Mutating a minibinder against an IrrE N-terminal-like domain-containing protein

The target was an IrrE N-terminal-like domain-containing protein, possibly a single domain of it.

Target sequence: MWLDKYRERYPELTIIEDKNMQEVHKGLYYNSRIFVNPQQNDVEMRCTLAEEIGHHHLTVGNIIKQETVNDRKQEKLARNWGYESLTPLRKIIDAYYEGFTDYYEVADFLEVTEEFLKHSIEYYKGKYGNTVECNGYVIIFRSSIQIIAC

Starting binder sequence: DKKELEEEIDEIKKYLYDNRGILSSYQKMKLVLFLVTYYKKVGKKEEAKEILEEFKESVKNDEQRKLYESGKKVIES

Computed backbone of the complex, before any changes:
């Protein structure tokens, strides 16, 4: 089961599929426990889980340091963690090598929603600007994505 | 089971109150909404109203307002 790989990777977390969650809840994080609503399909649950793991890392640090964090910054950092985790630039390059350039095709290859991929690319464009070098390739963020071997 | 769920709810509530000053408003409102939906489901409508109102002042942006309004809709449904 795909969840078992996450449980092995994050042994400090308790990850629970909760069939009794109301539809309004996609996921919930508290005290190193994550609830994921299985009414979502597997790809949607992966995206939800990535965000909740992001909240785990940020929240544990905040509690240890007794720090408050700006609400928008906290949510942004949690989402950014998810983007780096599920759609790192290297895997986007891998999708290009497989011949996938349509967002739908790339998202399917990476096992994320098309919306998740679109937001991750916006995140990378904001982070790096119009170009970034990764693994011997240059990624160009214009009206579409272009990848050029160096 | 029912007993395990009640214990989980108690732990969620304790976590929320113990970390109230540190958790982001979004995190607090997600926990509040979860508790509200539980209380409504088990017929504890007044407890749902109380916790939702207690955290109303945590609402500072549109995302948090959406969670608060969802809580109101759950209670009133």
């Amino acid at each position: 089961m795909w969840l078992d790989k996450y449980r092995e990777r994050y042994p400090e977390l308790t990850i629970i599929e909760d069939k009794n969650m109301q539809e309004v809840h996609k996921g919930l994080y508290y005290n190193s426990r994550i609830f994921v609503n299985p009414q979502q399909n597997d790809v949607e649950m992966r995206c939800t889980l990535a965000e909740e793991i992001g909240h785990h890392h940020l929240t544990v640090g905040n509690i240890i340091k007794q720090e408050t964090v700006n609400d928008r910054k906290q949510e942004k950092l949690a989402r950014n963690w998810g983007y780096e985790s599920l759609t790192p630039l290297r895997k986007i390059i891998d999708a290009y090598y497989e011949g996938f350039t349509d967002y739908y095709e790339v998202a399917d290859f990476l096992e994320v929603t098309e919306e998740f991929l679109k937001h991750s690319i916006e995140y990378y464009k904001g982070k790096y600007g119009n170009t970034v070098e990764c693994n011997g390739y240059v990624i160009i963020f214009r009206s579409s994505i272009q990848i050029i071997a160096c | 089971d029912k007993k395990e769920l009640e214990e989980e709810i108690d732990e969620i509530k304790k976590y929320l109150y113990d970390n109230r000053g540190i958790l982001s408003s979004y995190q607090k409102m997600k926990l509040v909404l979860f508790l509200v939906t539980y209380y409504k489901k088990v017929g504890k409508k007044e407890e749902a109203k109380e916790i939702l109102e207690e955290f109303k002042e945590s609402v500072k942006n549109d995302e948090q307002r959406k969670l608060y309004e969802s809580g109101k809709k759950v209670i009133e449904s």

No affinity measurements lie behind what follows; the structures and the outcomes are all predictions.

The first variant combined I12V and K41L, and the modelled interface improved greatly. In the binder's first helix, Val12 rested against the target's Tyr30, as isoleucine had. In the second helix, Lys41 had only grazed the target's Asn20 and Gln22, whereas leucine settled against Asn20, perhaps because a compact, uncharged side chain lies there more steadily. The binder's Ser24 also gained a hydrogen bond to the target's Glu75. Neither mutation could be credited alone, and both were carried forward as the new baseline.

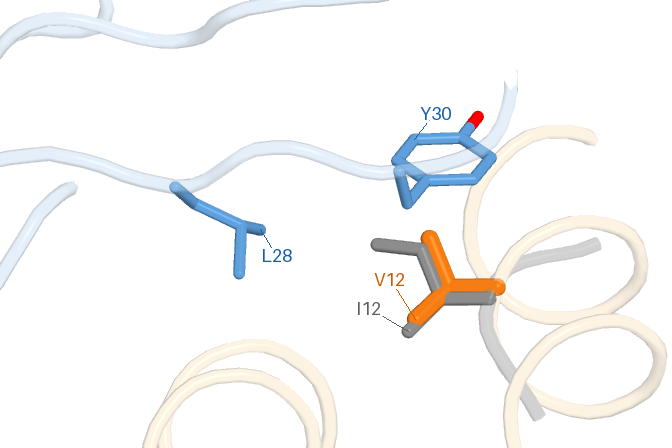
Close-up of I12V with the target's Leu28 and Tyr30, showing the old side chain in gray, the new one in orange and target residues in blue. Throughout, dashed lines are the polar contacts of just the one model drawn; the text goes by what most predictions agree on, which may be fewer bonds.

With Y38R, the modelled interface was essentially unchanged. Tyr38, in the binder's second helix, had lain against the target's Asp18 and hydrogen-bonded to it, and arginine formed a salt bridge there instead. Meanwhile the binder's Glu8 lost its links to the target's Tyr30, Arg33 and Phe35, but Glu11 took over the pairing with Arg33. The gains and losses may have cancelled, and the baseline stayed.

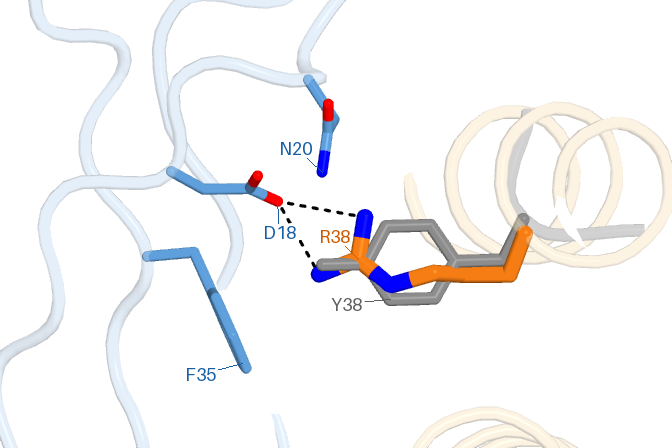
Y38R alongside the target's Asp18, Asn20 and Phe35.

E11D, in the first helix, left the modelled interface about where it was. Aspartate keeps glutamate's charge on a shorter side chain, and it still leaned on the target's Tyr30, so the extra reach seemed unnecessary. A salt bridge from the binder's Lys60 to the target's Asp71 vanished at no evident cost. The baseline kept Glu11.

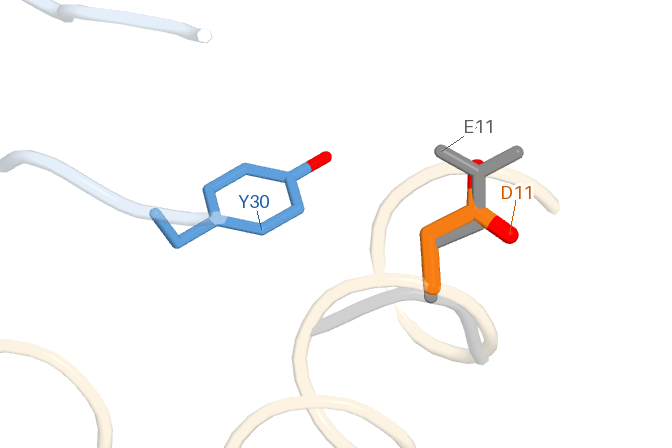
E11D beside the target's Tyr30.

Then came T37V, and the modelled interface deteriorated. Thr37, in the second helix, had hydrogen-bonded to the target's Gln22. Valine has nearly the same shape, with a methyl replacing the hydroxyl, so it could touch Asn20 and Gln22 but could not make that bond. This polar loop of the target probably favors a polar partner, although contacts were also lost farther away. Threonine was retained.

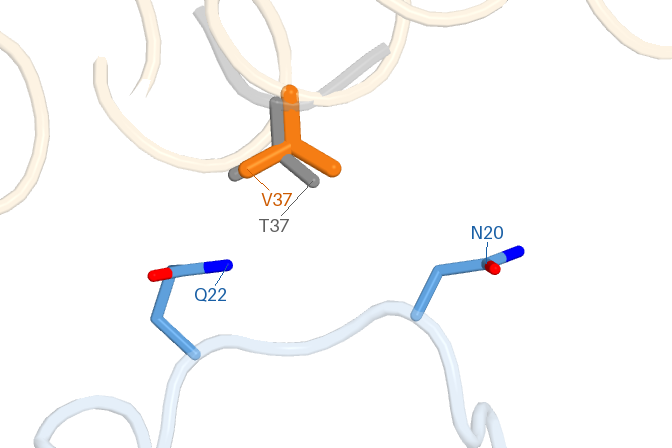
T37V with the target's Asn20 and Gln22.

The variant L33S made no appreciable difference to the modelled interface. Leu33, also in the second helix, had rested on the target's Gln22 and His25, and serine hydrogen-bonded to both while staying against His25. Elsewhere, the binder's Lys30 lost its hydrogen bond to the backbone of the target's Gly27. The new polar contacts apparently made up for the losses without offering more, so leucine stayed.

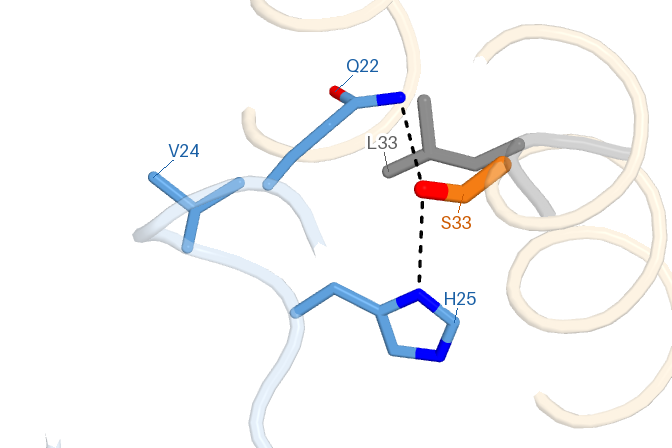
L33S among the target's Gln22, Val24 and His25.

With I22Y, the modelled interface improved by a wide margin. Ile22, at the end of the first helix, had touched the target's Asn62, Ile63 and Gln66. Tyrosine lay against Ile64 and Lys65 instead, keeping the backbone hydrogen bond to Gln74. A broad ring plausibly suits the hydrocarbon portions of isoleucine and lysine. The binder's Gln27 also gained a hydrogen bond to the target's Glu75, and Glu8 regained its packing against the target's Tyr30. This variant became the baseline.

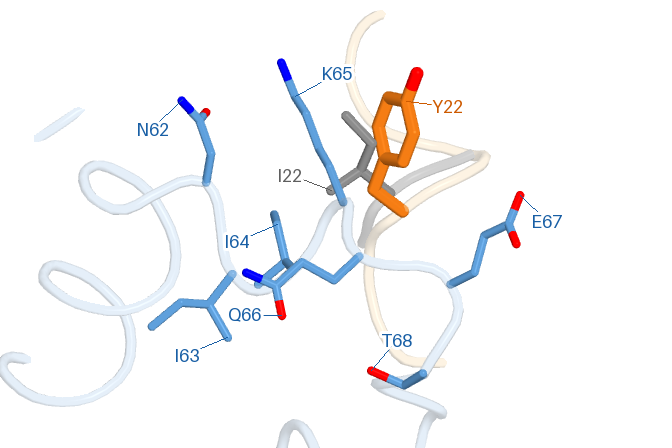
I22Y with the target's stretch from Asn62 to Thr68.

Y38K made the modelled interface deteriorate sharply. Lysine replaced the tyrosine's hydrogen bond and ring contact with a salt bridge to the target's Asp18, and the binder's Glu8 let go of the target's Tyr30 and Arg33. Pairing opposite charges evidently did not cover these losses, perhaps because an exposed salt bridge competes with water. The mutation was dropped.

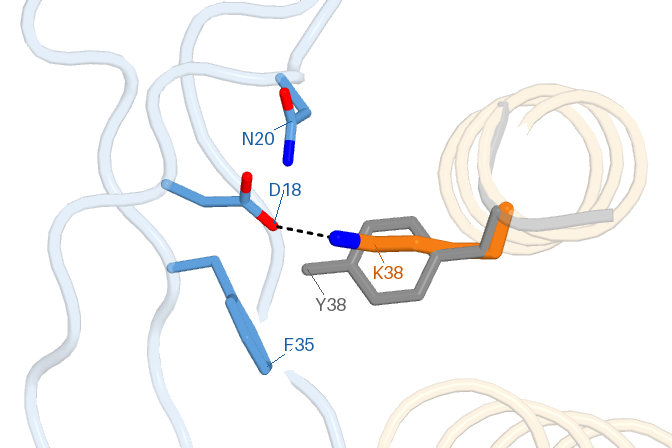
Y38K near the target's Asp18, Asn20 and Phe35.

The next variant paired Y15F with S70A, and the modelled interface deteriorated markedly. Each mutation removed a hydroxyl. In the first helix, Phe15 touched the target's Tyr30 and Asn31 just as tyrosine had, while position 70, in the fourth helix, only brushed the target before and after. Those local contacts did not explain the result. The binder's Tyr22 did leave the target's Ile64 and Lys65, but neither mutation could be singled out, and both were discarded.

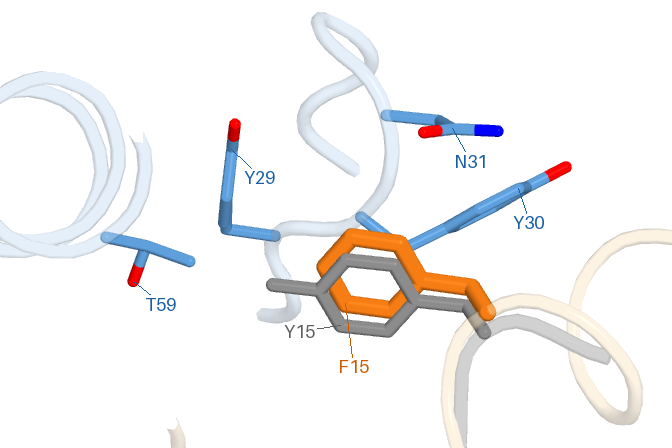
Y15F with the target's Tyr29, Tyr30, Asn31 and Thr59.

A steep deterioration of the modelled interface followed E8N. From the first helix, Glu8 had hydrogen-bonded to the target's Tyr30, lain against Tyr30 and Phe35, and formed a salt bridge with Arg33. Asparagine, shorter and neutral, scarcely reached Tyr30, and the binder's Tyr22 also slipped off the target's Ile64 and Lys65. Both length and charge probably mattered on these strands of the target. Glutamate remained in the baseline.

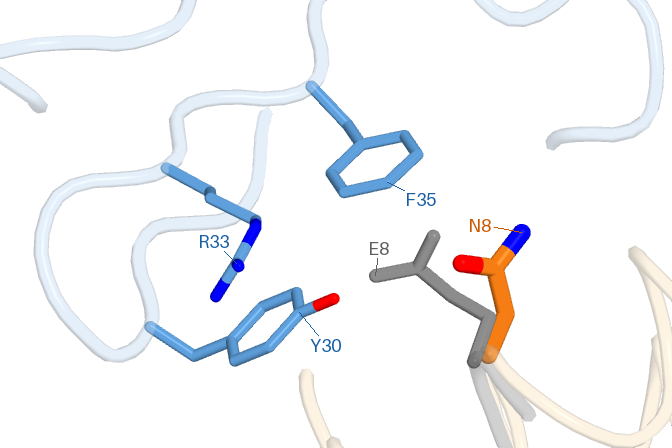
E8N facing the target's Tyr30, Arg33 and Phe35.

When E8R and L41A were made together, the modelled interface deteriorated heavily. Arg8 kept contact only with the target's Phe35, and its positive charge would be expected to repel Arg33. Ala41 no longer reached the target's Asn20. Once more the binder's Tyr22 left the target's Ile64 and Lys65. The result agreed with a preference for glutamate at position 8, but the cost could not be divided between the mutations. Neither was kept.

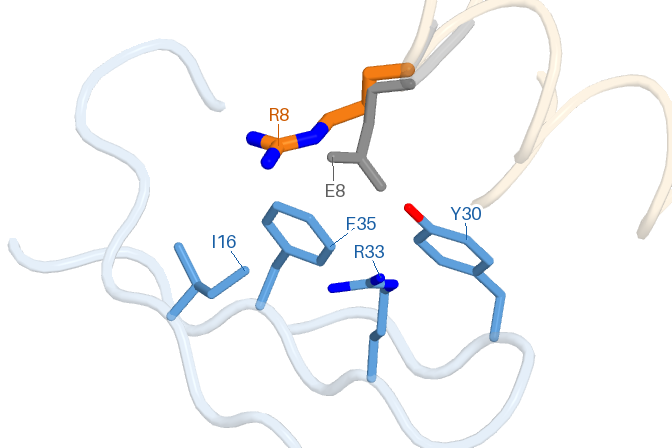
E8R with the target's Ile16, Tyr30, Arg33 and Phe35.

Y38R was then made on the baseline containing Tyr22, and the modelled interface deteriorated substantially. Arginine again paired with the target's Asp18, and the binder's Glu8 again lost the target's Tyr30 and Arg33. Earlier, Glu11 had stepped in to pair with Arg33, and no such replacement appeared here, which might account for the difference. A mutation tolerated in one background could thus be costly in another. Tyr38 stayed.

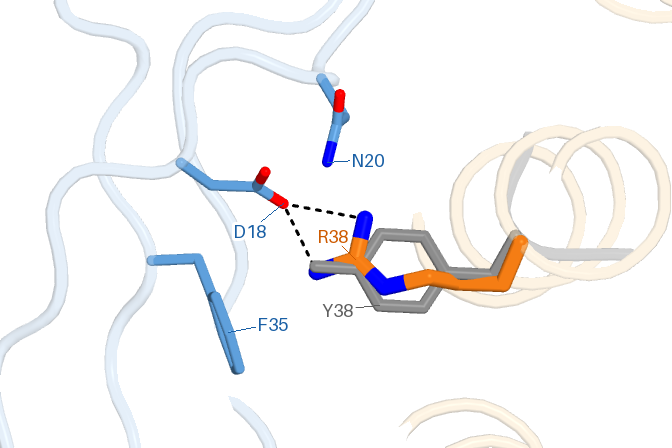
Y38R on the Tyr22 baseline, with the target's Asp18, Asn20 and Phe35.

Under E11P and Y22Q together, the modelled interface deteriorated severely. Pro11 made only glancing contact with the target's Tyr30, and proline, lacking a backbone amide hydrogen, tends to disturb a helix. Gln22 moved from the target's Ile64 and Lys65 to Asn62 and Ile63, near where isoleucine had sat, and lost the backbone bond to Gln74. Either change could have been responsible, and the baseline took neither.

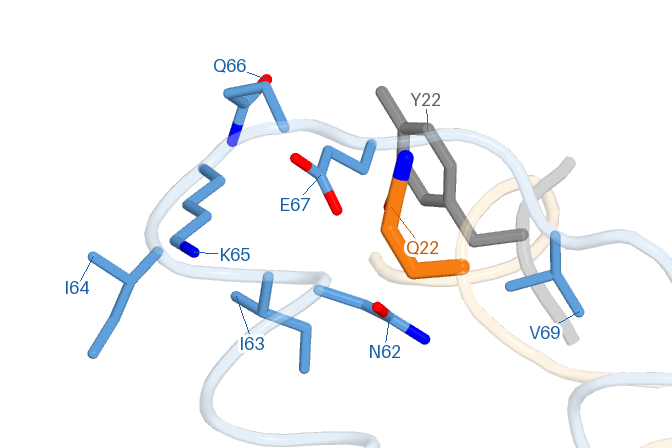
Y22Q with the target's Asn62 through Glu67 and Val69.

For S24Y, the modelled interface showed a large deterioration. Ser24, in the loop between the binder's first two helices, had nestled against the target's Asp71, Gln74 and Glu75, hydrogen-bonding to Glu75 and, through its backbone, to Gln74. Tyrosine added a hydrogen bond to His55, but the backbone bonds from binder positions 22 and 24 to Gln74 disappeared. The ring may have been too bulky for the loop to sit closely, and serine was kept.

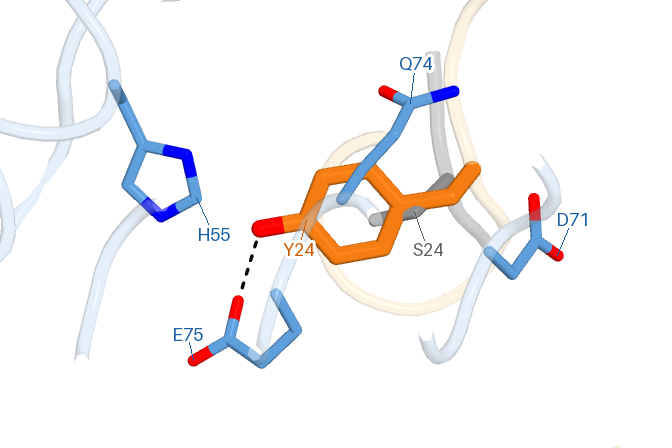
S24Y among the target's His55, Asp71, Gln74 and Glu75.

Q27Y came with L67A, and the modelled interface deteriorated considerably. Gln27, early in the second helix, had hydrogen-bonded to the target's His55 and Glu75. Tyrosine still touched His55 but gave up both bonds, reaching the backbone of Tyr29 instead. In the fourth helix, Ala67 merely skimmed the target's Val24, which leucine had pressed against. Both losses were plausible causes, and the pair was set aside.

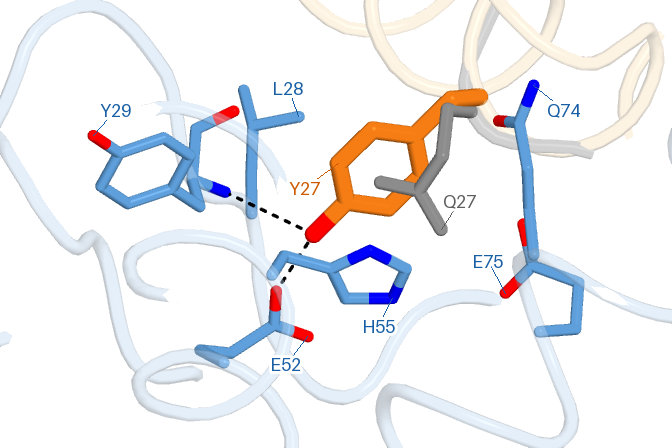
Q27Y with the target's Leu28, Tyr29, Glu52, His55, Gln74 and Glu75.

With Y22R, the modelled interface deteriorated, though less drastically. Arginine preserved the contact with the target's Ile64 and the backbone bond to Gln74, but lost Lys65. Its long side chain could presumably supply some of the ring's packing, while its positive charge would be a poor neighbor for lysine. The baseline kept tyrosine.

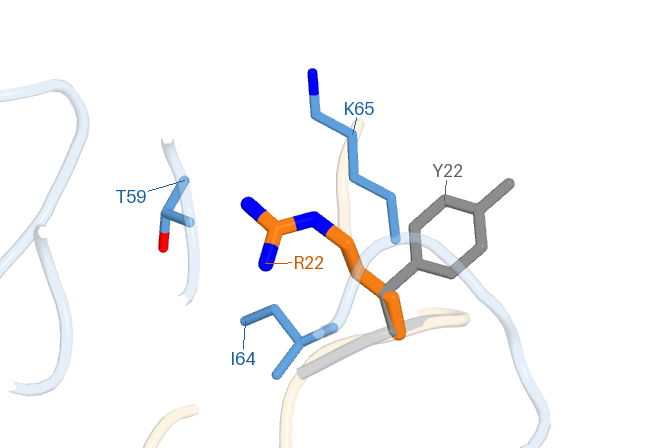
Y22R beside the target's Thr59, Ile64 and Lys65.

Q27S brought a pronounced deterioration of the modelled interface. Where glutamine had packed against and hydrogen-bonded to the target's His55 and Glu75, serine only grazed His55. No other contacts changed, which suggested that polarity alone was insufficient and that this position needed glutamine's reach and its amide group. The mutation was not adopted.

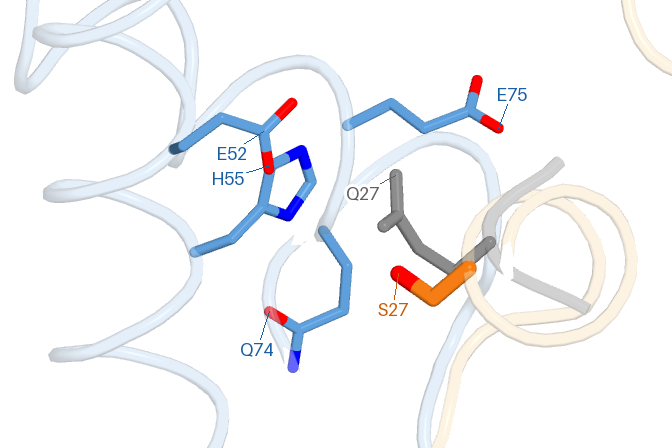
Q27S with the target's Glu52, His55, Gln74 and Glu75.

The best design overall therefore carried I12V, I22Y and K41L. Its modelled interface was greatly improved over the starting one and was predicted with confidence.

Final binder sequence: DKKELEEEIDEVKKYLYDNRGYLSSYQKMKLVLFLVTYYKLVGKKEEAKEILEEFKESVKNDEQRKLYESGKKVIES

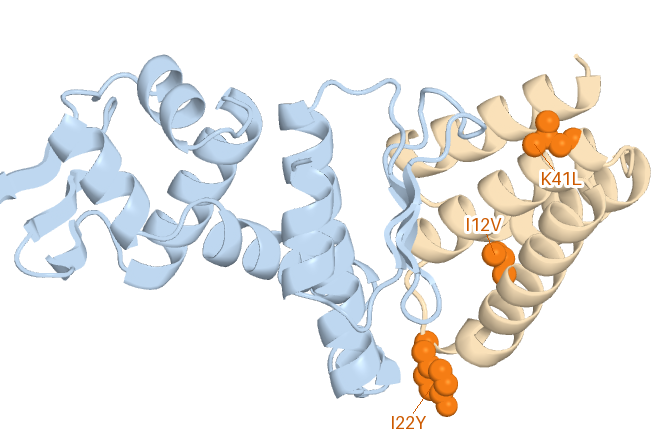
The whole final complex, with the target in pale blue, the binder in pale orange and the side chains that differ from the start as orange spheres.

Taken together, the predictions favored an aromatic tyrosine at binder position 22, lying on the target's Ile64 and Lys65. Beside it they favored a small serine at 24, close to the target's Gln74 and Glu75, and a glutamine at 27 spanning His55 and Glu75. On the target's strands, they favored a long, acidic glutamate at binder position 8 to meet Tyr30, Arg33 and Phe35. Along the target's loop from Asp18 to Gln22, the preferred partners were a hydroxyl-bearing threonine at 37 and a tyrosine at 38. Val12 and Leu41 were supported only as a pair, and the binder's Ser25, Lys30 and Phe34 contacted the target but were never varied.

Binder positions 11 and 33 tolerated aspartate and serine, respectively, on an earlier baseline. The predictions argued against bulk at 24, short side chains at 8 or 27, losing the hydroxyl at 37, and, in the best design, positive charge at 22 or 38. Above all, they favored keeping the contacts of Glu8 and Tyr22 intact, since a new bond at a mutated position often came with losses at these sites.